Side-chain swaps in a nanobody against a fungal ferroxidase

The target was a ferroxidase from Agaricomycetes, possibly a single domain of it: MYSELPIERYHAISDATMDTMLDNLENLLDDLGKSEFEVEYSSGVLTLILGEHGTYVINKQPPNKQIWLSSPFSGPKRYDYEPEKDNWYYARDGRALGDLLNEELSKALDRKVDLGLSDVSSL

The starting nanobody, numbered sequentially like the target, was: QVQLQESGGGLVQAGGSLRLSCAASGNTSNILSTGWYRQAPGKERELVASISRRGRTNYADSVKGRFTISRDNAKNTVYLQMNSLKPEDTAVYYCAALVLEEDEDIPGMPVVKEYWGQGTQVTVSS

Predicted structure:
Amino acid sequence: MYSELPIERYHAISDATMDTMLDNLENLLDDLGKSEFEVEYSSGVLTLILGEHGTYVINKQPPNKQIWLSSPFSGPKRYDYEPEKDNWYYARDGRALGDLLNEELSKALDRKVDLGLSDVSSL
Amino acid sequence: QVQLQESGGGLVQAGGSLRLSCAASGNTSNILSTGWYRQAPGKERELVASISRRGRTNYADSVKGRFTISRDNAKNTVYLQMNSLKPEDTAVYYCAALVLEEDEDIPGMPVVKEYWGQGTQVTVSS
């Protein structure tokens, strides 16, 4: 069954995804030096406060084996792991989580952003 | 849901001090950040100071060294101590909070909502 990703495997891939995201966002915010920006990750929930641009919430959703996104620009999205592509995808728009975040953050911050969220099983 | 109530505004002479309080009530356990904003007539609302859940503070350049934001978790209250007040500090001061909540329509979906107080007037006379 396509939803039969073992829960331990889900946690391994999703934790690596969230940890990589956090690390790269922390580096991005350090480079920007804006004291009103803040990122925090706790209990499977990542919050990214970007001042006037709004706040992202990105969280693990273990009952669904998904990663959920609340974007201040594009609203809620729910990502599934796709083994053949080794990435998190939102079925409704066919976009990877990393591609959406890279695009939105690059536009909002007026610089190239790459959160490194590909080949997520190897992170 | 969170309700914010400001207090402590008023009339003060230049060089004086005021302390604003922002008391939060309701489901306050997931407040991520609380900030003070001000709006003078004909101007845009601006951030004055903020304090995050982890205690990280931020100040506008125009108030650094004069204003101090602090938090009393036992009282769910954030304070803005305003010293060395100037006529240009005259404004309505608003408390606002970013709160992590569950979406009203999507069960289990965390979202961030922004809550605002009603504002308190600060007037600094020369």
């Amino acid at each position: 069954m396509y939803s039969e990703l073992p829960i331990e495997r889900y946690h391994a891939i999703s934790d690596a995804t969230m940890d990589t995201m956090l690390d790269n966002l922390e580096n991005l915010l350090d480079d920007l030096g804006k004291s009103e920006f803040e990122v925090e990750y706790s209990s499977g929930v990542l919050t990214l406060i970007l001042g006037e641009h709004g706040t992202y919430v990105i969280n693990k959703q273990p009952p669904n084996k998904q990663i959920w996104l609340s974007s201040p620009f594009s609203g809620p999205k729910r990502y599934d792991y796709e083994p053949e592509k080794d990435n998190w995808y939102y079925a409704r728009d066919g976009r990877a989580l990393g591609d959406l975040l890279n695009e939105e953050l690059s536009k909002a911050l007026d610089r190239k952003v790459d959160l490194g969220l590909s080949d997520v099983s190897s992170l | 849901q969170v309700q914010l109530q400001e207090s402590g505004g008023g009339l003060v002479q230049a060089g004086g001090s005021l302390r604003l309080s922002c008391a939060a009530s309701g489901n306050t356990s997931n407040i991520l950040s609380t900030g003070w904003y001000r709006q003078a007539p004909g101007k845009e609302r601006e951030l004055v100071a903020s304090i995050s859940r982890r205690g990280r503070t931020n100040y506008a350049d125009s108030v650094k060294g004069r204003f101090t934001i602090s938090r009393d978790n036992a009282k769910n209250t954030v304070y803005l101590q305003m010293n060395s007040l100037k006529p240009e500090d005259t404004a309505v001061y608003y408390c606002a909070a970013l709160v992590l909540e569950e979406d009203e329509d999507i069960p289990g979906m965390p979202v961030v909502k922004e809550y605002w107080g009603q504002g308190t007037q600060v007037t600094v006379s020369s």

All structures and effects on binding described here came from computation rather than experiment.

The first mutant, V111I, lengthened a CDR3 valine that only grazed the target's Val57 and Ser70. It was predicted to leave binding essentially unchanged, and the starting sequence remained the working design. Isoleucine made the same glancing contact, suggesting that its extra carbon found little to bury against.

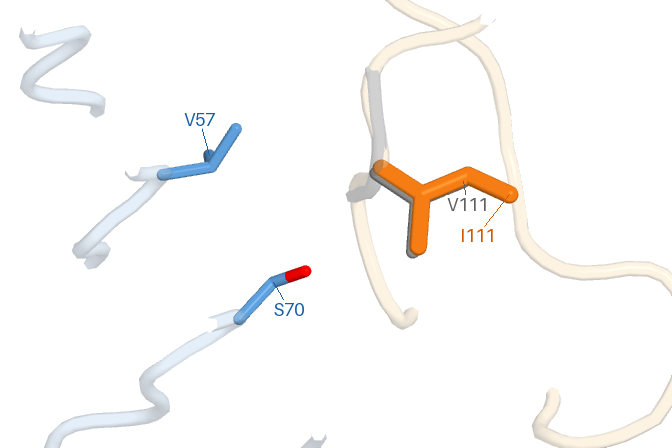
V111I beside target Val57 and Ser70, with the old side chain gray, the new one orange and target residues blue. Each close-up shows one of several predicted models, with close polar atoms joined by dashes; the text goes by what most predictions agree on, which may be fewer bonds.

In S52A/V112L, CDR2 gave up a serine hydrogen-bonded to target Glu38, and CDR3 a valine resting on target Thr55. The pair was expected to reduce affinity sharply. No reliable binding mode emerged. Alanine lacks the hydroxyl for that bond and leucine has a different shape from valine, so either could have been responsible.

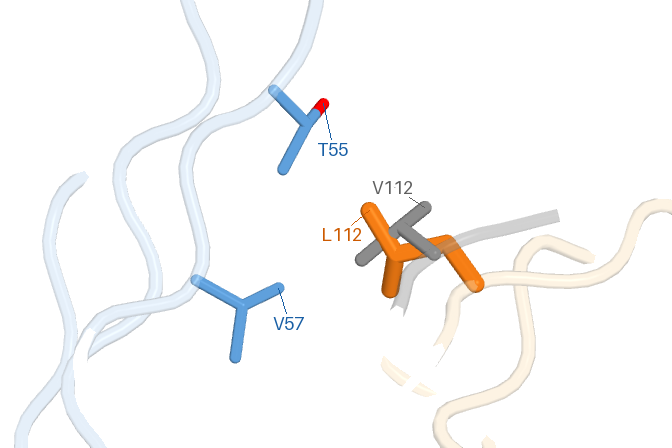
V112L with target Thr55 and Val57.

L32W/R56Y replaced a CDR1 leucine lying against target Thr47 and a CDR2 arginine that brushed target Lys34, Ser35, Phe37 and Glu38. Predicted binding was greatly diminished, and the nanobody could not be placed with confidence. The rigid rings may have been hard to accommodate, but their effects could not be separated.

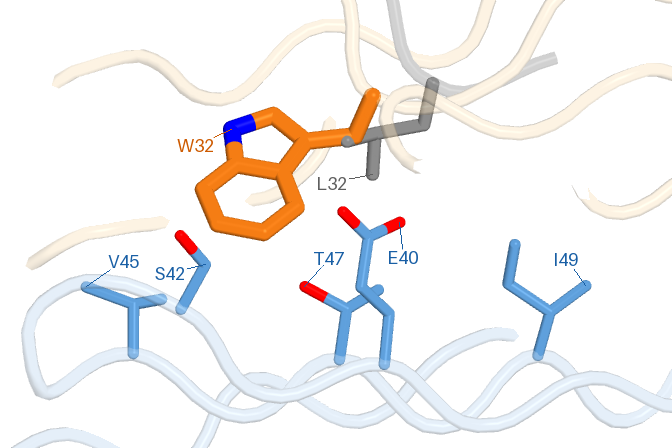
L32W with target Glu40, Ser42, Val45, Thr47 and Ile49.

L32T/M109Y shortened the same leucine and changed a CDR3 methionine that lay on target Trp68 and Pro76. A large reduction in affinity was expected. Thr32 scarcely reached the target, whereas Tyr109 added hydrogen bonds to target Leu69 and Ser70. The nanobody shifted, however, and its Ser52, Arg53 and Asn58 lost their bonds to target Glu38, Glu40 and Ser35. The new contacts apparently did not repay those losses.

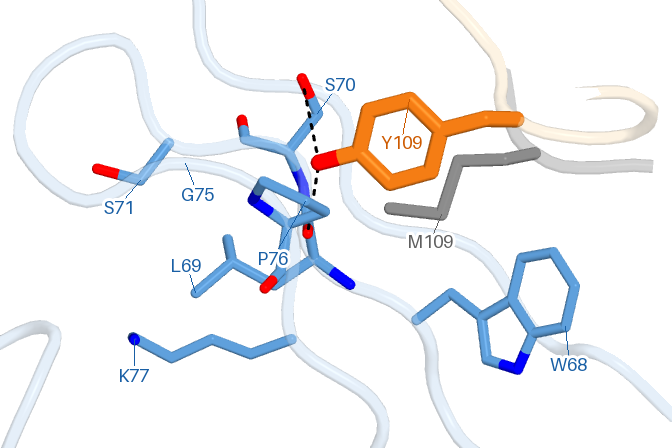
M109Y with target Trp68, Leu69, Ser70 and Pro76 among the surrounding residues.

L100A/V111I combined the earlier isoleucine swap with truncation of a CDR3 leucine that pressed on target Val57. This mutant was predicted to diminish binding severely. Ala100 kept no lasting contact. Because V111I alone had been neutral, the likely cause was the loss of nonpolar packing by Leu100.

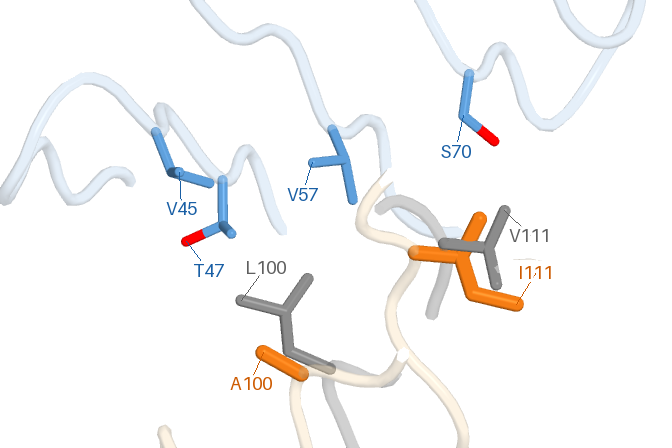
L100A/V111I with target Val45, Thr47, Val57 and Ser70.

N58Y altered a CDR2 asparagine that lay against the target's loop residues Ser35 and Glu36 and hydrogen-bonded to Ser35. The swap was predicted to boost binding and entered the working design. Tyrosine kept the packing without the hydrogen bond, and the binder's Arg56 settled against target Glu38. That hydrogen bond thus seemed dispensable, although the contacts did not clearly explain the gain.

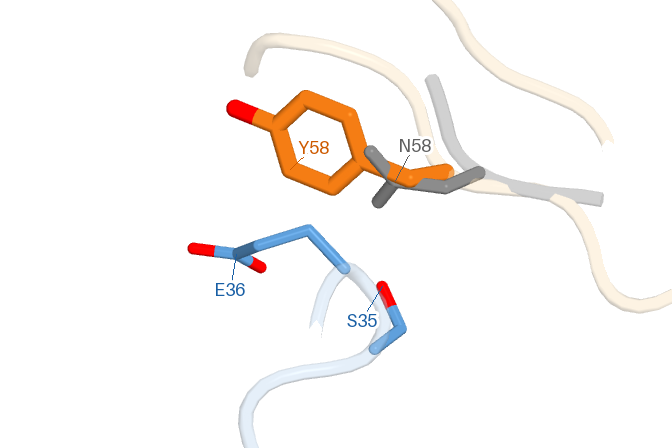
N58Y with target Ser35 and Glu36.

R53G/R54D removed neighboring CDR2 arginines. In the working design, Arg53 formed a salt bridge with target Glu40, while Arg54 paired with target Glu38, bonded to the Val39 backbone and leaned on Glu40. Expected affinity was reduced drastically. Neither replacement held on to the target, and the binder's Ser52 and Arg56 also let go of Glu38. Turning a positive loop negative probably suited this acidic strand poorly.

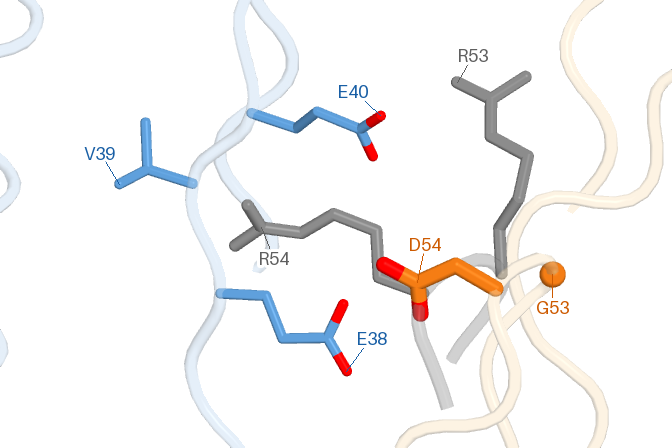
R53G/R54D with target Glu38, Val39 and Glu40.

In CDR3, I106A/P107Y changed an isoleucine seated on target Pro76 and a proline that skimmed target Trp68. The mutant was predicted to diminish binding greatly, and it yielded no dependable model of the complex. Lost packing from the isoleucine, or loss of the proline's constraint on the loop, could account for this.

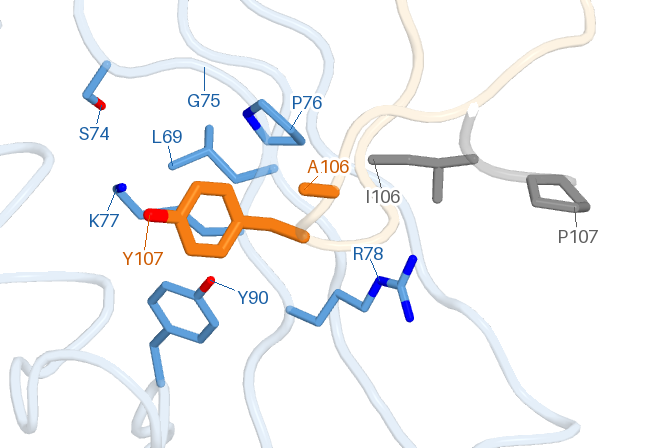
I106A/P107Y laid onto the working design's pose, with target residues including Pro76, Arg78 and Tyr90.

T57A/Y58R replaced a CDR2 threonine in faint contact with target Ser35 and the tyrosine covering target Ser35 and Glu36. It was expected to reduce affinity substantially. Ala57 lost contact, and Arg58 bonded to the backbone of target Ser35 and Phe37. Meanwhile, the binder's Arg54 left target Glu38 and Val39 to pair with Glu40, and Arg56 came off Glu38. Another arginine may have disturbed an already positive loop, though T57A could have contributed.

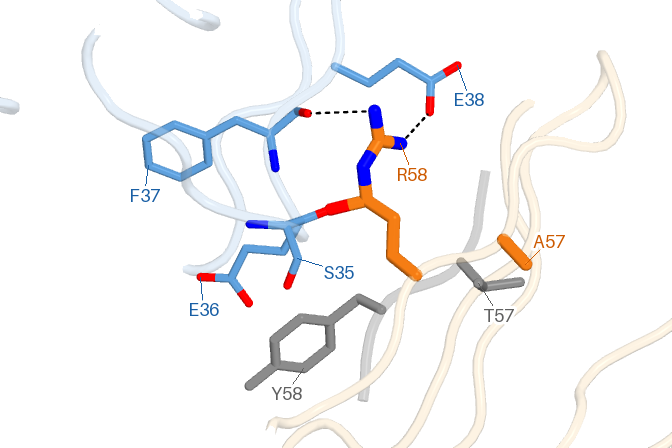
T57A/Y58R with target Ser35, Glu36, Phe37 and Glu38.

S33D introduced a negative charge in CDR1, where serine lightly touched target Ile49. The swap was predicted to diminish binding. Aspartate's contact was just as marginal, so packing offered no explanation, but a carboxylate near a nonpolar side chain may have been poorly solvated.

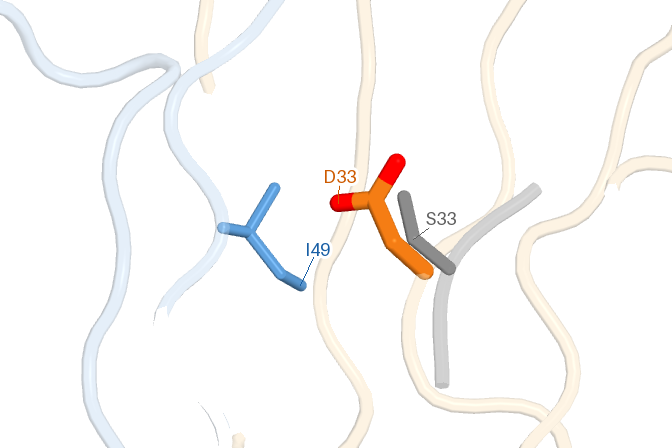
S33D with target Ile49.

S52D exchanged the serine bonded to target Glu38 for aspartate. Affinity was expected to be much reduced. Asp52 sat close to the like-charged glutamate, which lost its salt bridge to the binder's Arg54 and its contact with Arg56. Repulsion in place of a hydrogen bond probably unsettled the whole cluster.

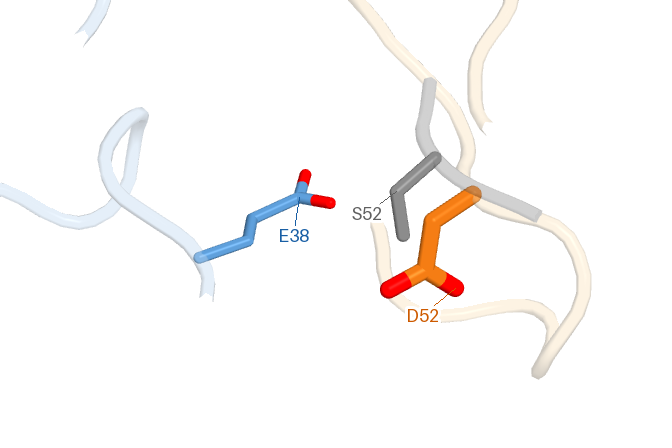
S52D with target Glu38.

T57I/G108N changed the threonine near target Ser35 and a CDR3 glycine that grazed target Gln61 and Trp68. The pair was expected to enhance affinity, and both swaps joined the working design. Ile57 remained peripheral, while the backbone of Asn108 hydrogen-bonded to Gln61. The binder's Arg56 also bonded to the target's Phe37 backbone, Ile106 reached Trp68, and Pro110 reached Val45. Both loops seemed better seated, but neither swap could be credited alone.

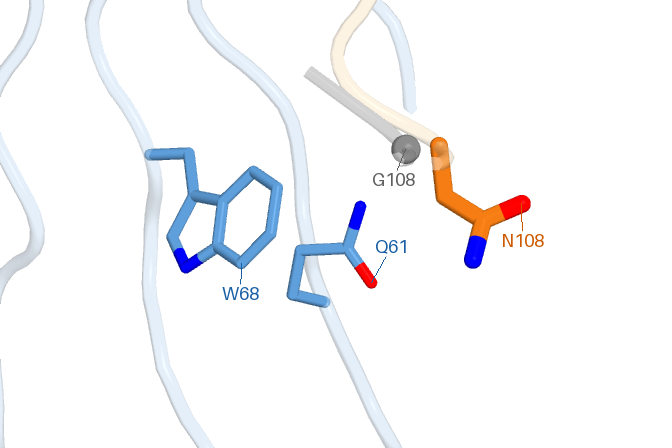
G108N with target Gln61 and Trp68.

P110L/E114T replaced a CDR3 proline lying across target Val45, Val57 and Asn59, along with a glutamate that had no persistent contact. It was predicted to boost binding and became the working design. Leu110 retained only Val45, and Thr114 stayed clear of the target. The binder's Asn108 now rested on Trp68 but lost its bond to Gln61, while Ile106 left Trp68 and Met109 left Ser70. These contacts did not explain the gain. A freer backbone, or less negative charge near an acidic target, might have helped.

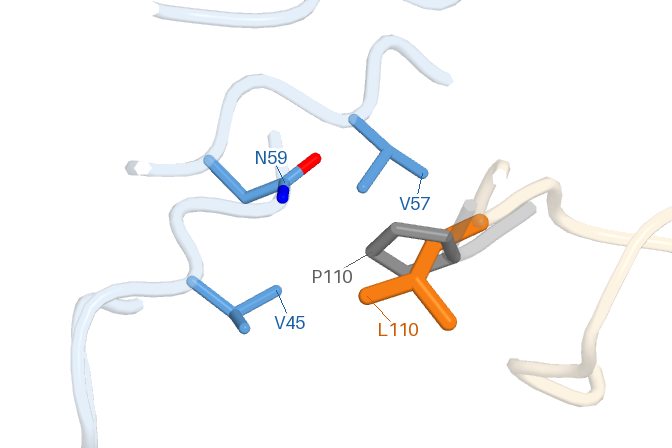
P110L with target Val45, Val57 and Asn59.

Y58S removed the ring lying over target Ser35 and Glu36. Predicted binding hardly changed, and tyrosine was retained. Serine touched both residues and restored a hydrogen bond to Ser35, so a small polar group could apparently serve as well as an aromatic one.

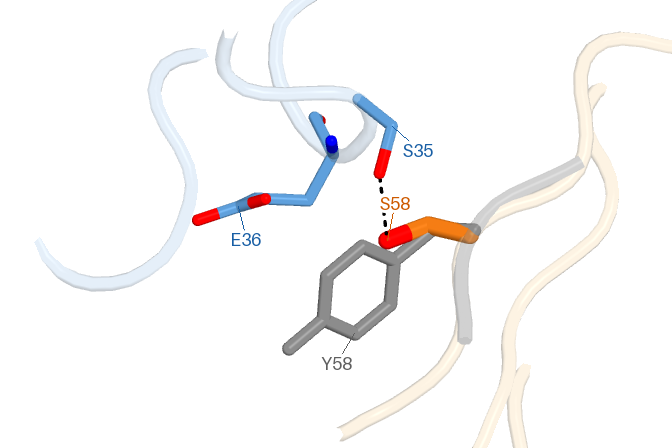
Y58S with target Ser35 and Glu36.

L98Y/L110N exchanged CDR3 leucines that rested on target Ile49 and Val45, respectively. This mutant was expected to reduce affinity heavily. Tyr98 still met Ile49, while Asn110 lay on Val57 instead of Val45. A polar amide against a valine, or a bulky ring against Ile49, may have matched this nonpolar surface less well.

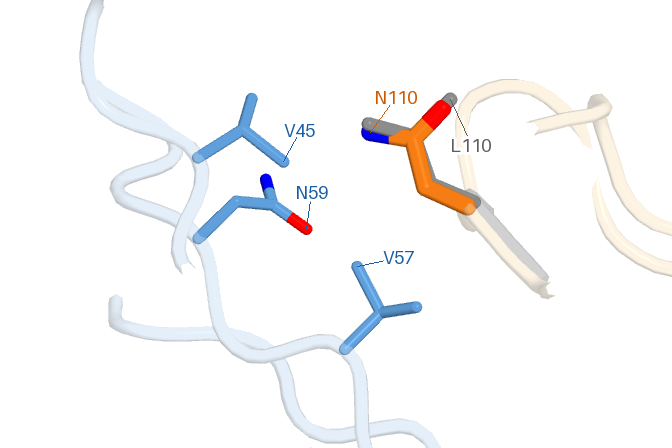
L110N with target Val45, Val57 and Asn59.

R56W/M109W replaced the methionine on target Trp68 and Pro76 and an arginine that by now bonded to the backbone of target Ser35 and Phe37 and lay against Ser35 and Glu38. It was predicted to diminish binding markedly. Trp109 added contact with Ser70 and a bond to the Leu69 backbone, but Trp56 kept only Glu38. Losing the arginine's bonds and charge may have outweighed the additions, or a ring at 109 may itself have been unfavorable.

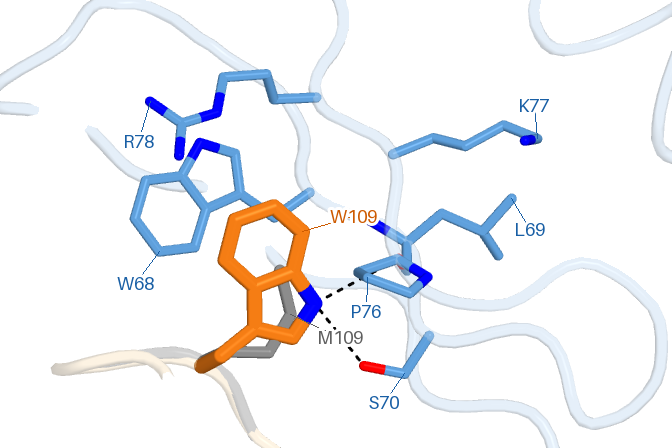
M109W with target Trp68, Leu69, Ser70, Pro76, Lys77 and Arg78.

R53M put an uncharged chain in place of the arginine paired with target Glu40. The swap was expected to reduce affinity and was not adopted. Met53 made no stable contact, and the binder's Arg54 took over the salt bridge, which may have softened the loss.

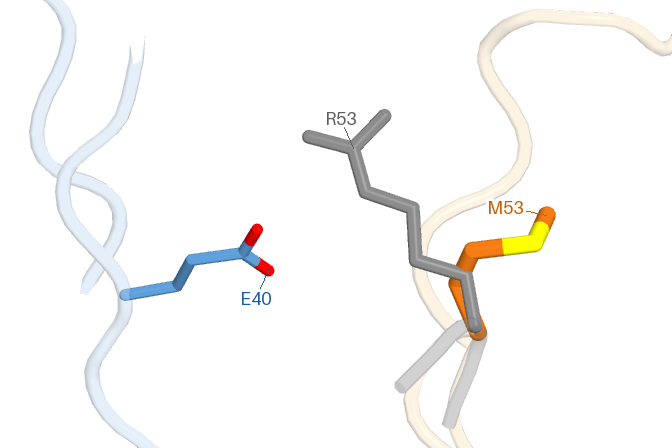
R53M with target Glu40.

The best design overall carried T57I/N58Y/G108N/P110L/E114T. It had a confidently modelled interface and was predicted to bind far more strongly than the starting nanobody. Its sequence was: QVQLQESGGGLVQAGGSLRLSCAASGNTSNILSTGWYRQAPGKERELVASISRRGRIYYADSVKGRFTISRDNAKNTVYLQMNSLKPEDTAVYYCAALVLEEDEDIPNMLVVKTYWGQGTQVTVSS

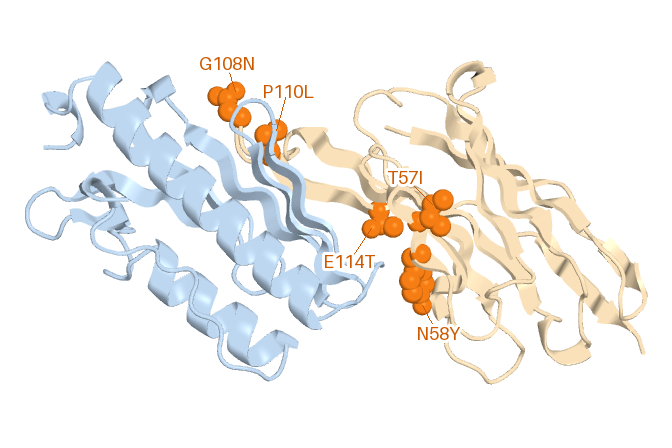
The final complex, with the target pale blue, the binder pale orange and side chains that differ from the start shown as orange spheres.

The predictions favored a positive, hydrogen-bonding CDR2 against the target's acidic edge. Binder Ser52 supplied a small neutral donor for Glu38, Arg53 paired with Glu40, Arg54 lay alongside, and Arg56 bonded to the backbone of Ser35 and Phe37. Position 58 accepted either tyrosine or serine over Ser35 and Glu36.

On the neighboring face of the target, the predictions favored medium-sized nonpolar side chains: binder Leu32 on Thr47, Leu98 on Ile49, Leu100 on Val57, Leu110 on Val45, Val112 on Thr55, Ile106 on Pro76, and Met109 on Trp68 and Pro76, with Asn108 also touching Trp68. Of the nonpolar contacts, Leu100 had the clearest individual support. The changes to avoid were aspartate at binder position 33 or 52, removal of the CDR2 arginines, and truncation of the nonpolar contacts. Aromatic swaps at 32, 56, 98, 107 and 109 were also disfavored, although each was seen only alongside another swap.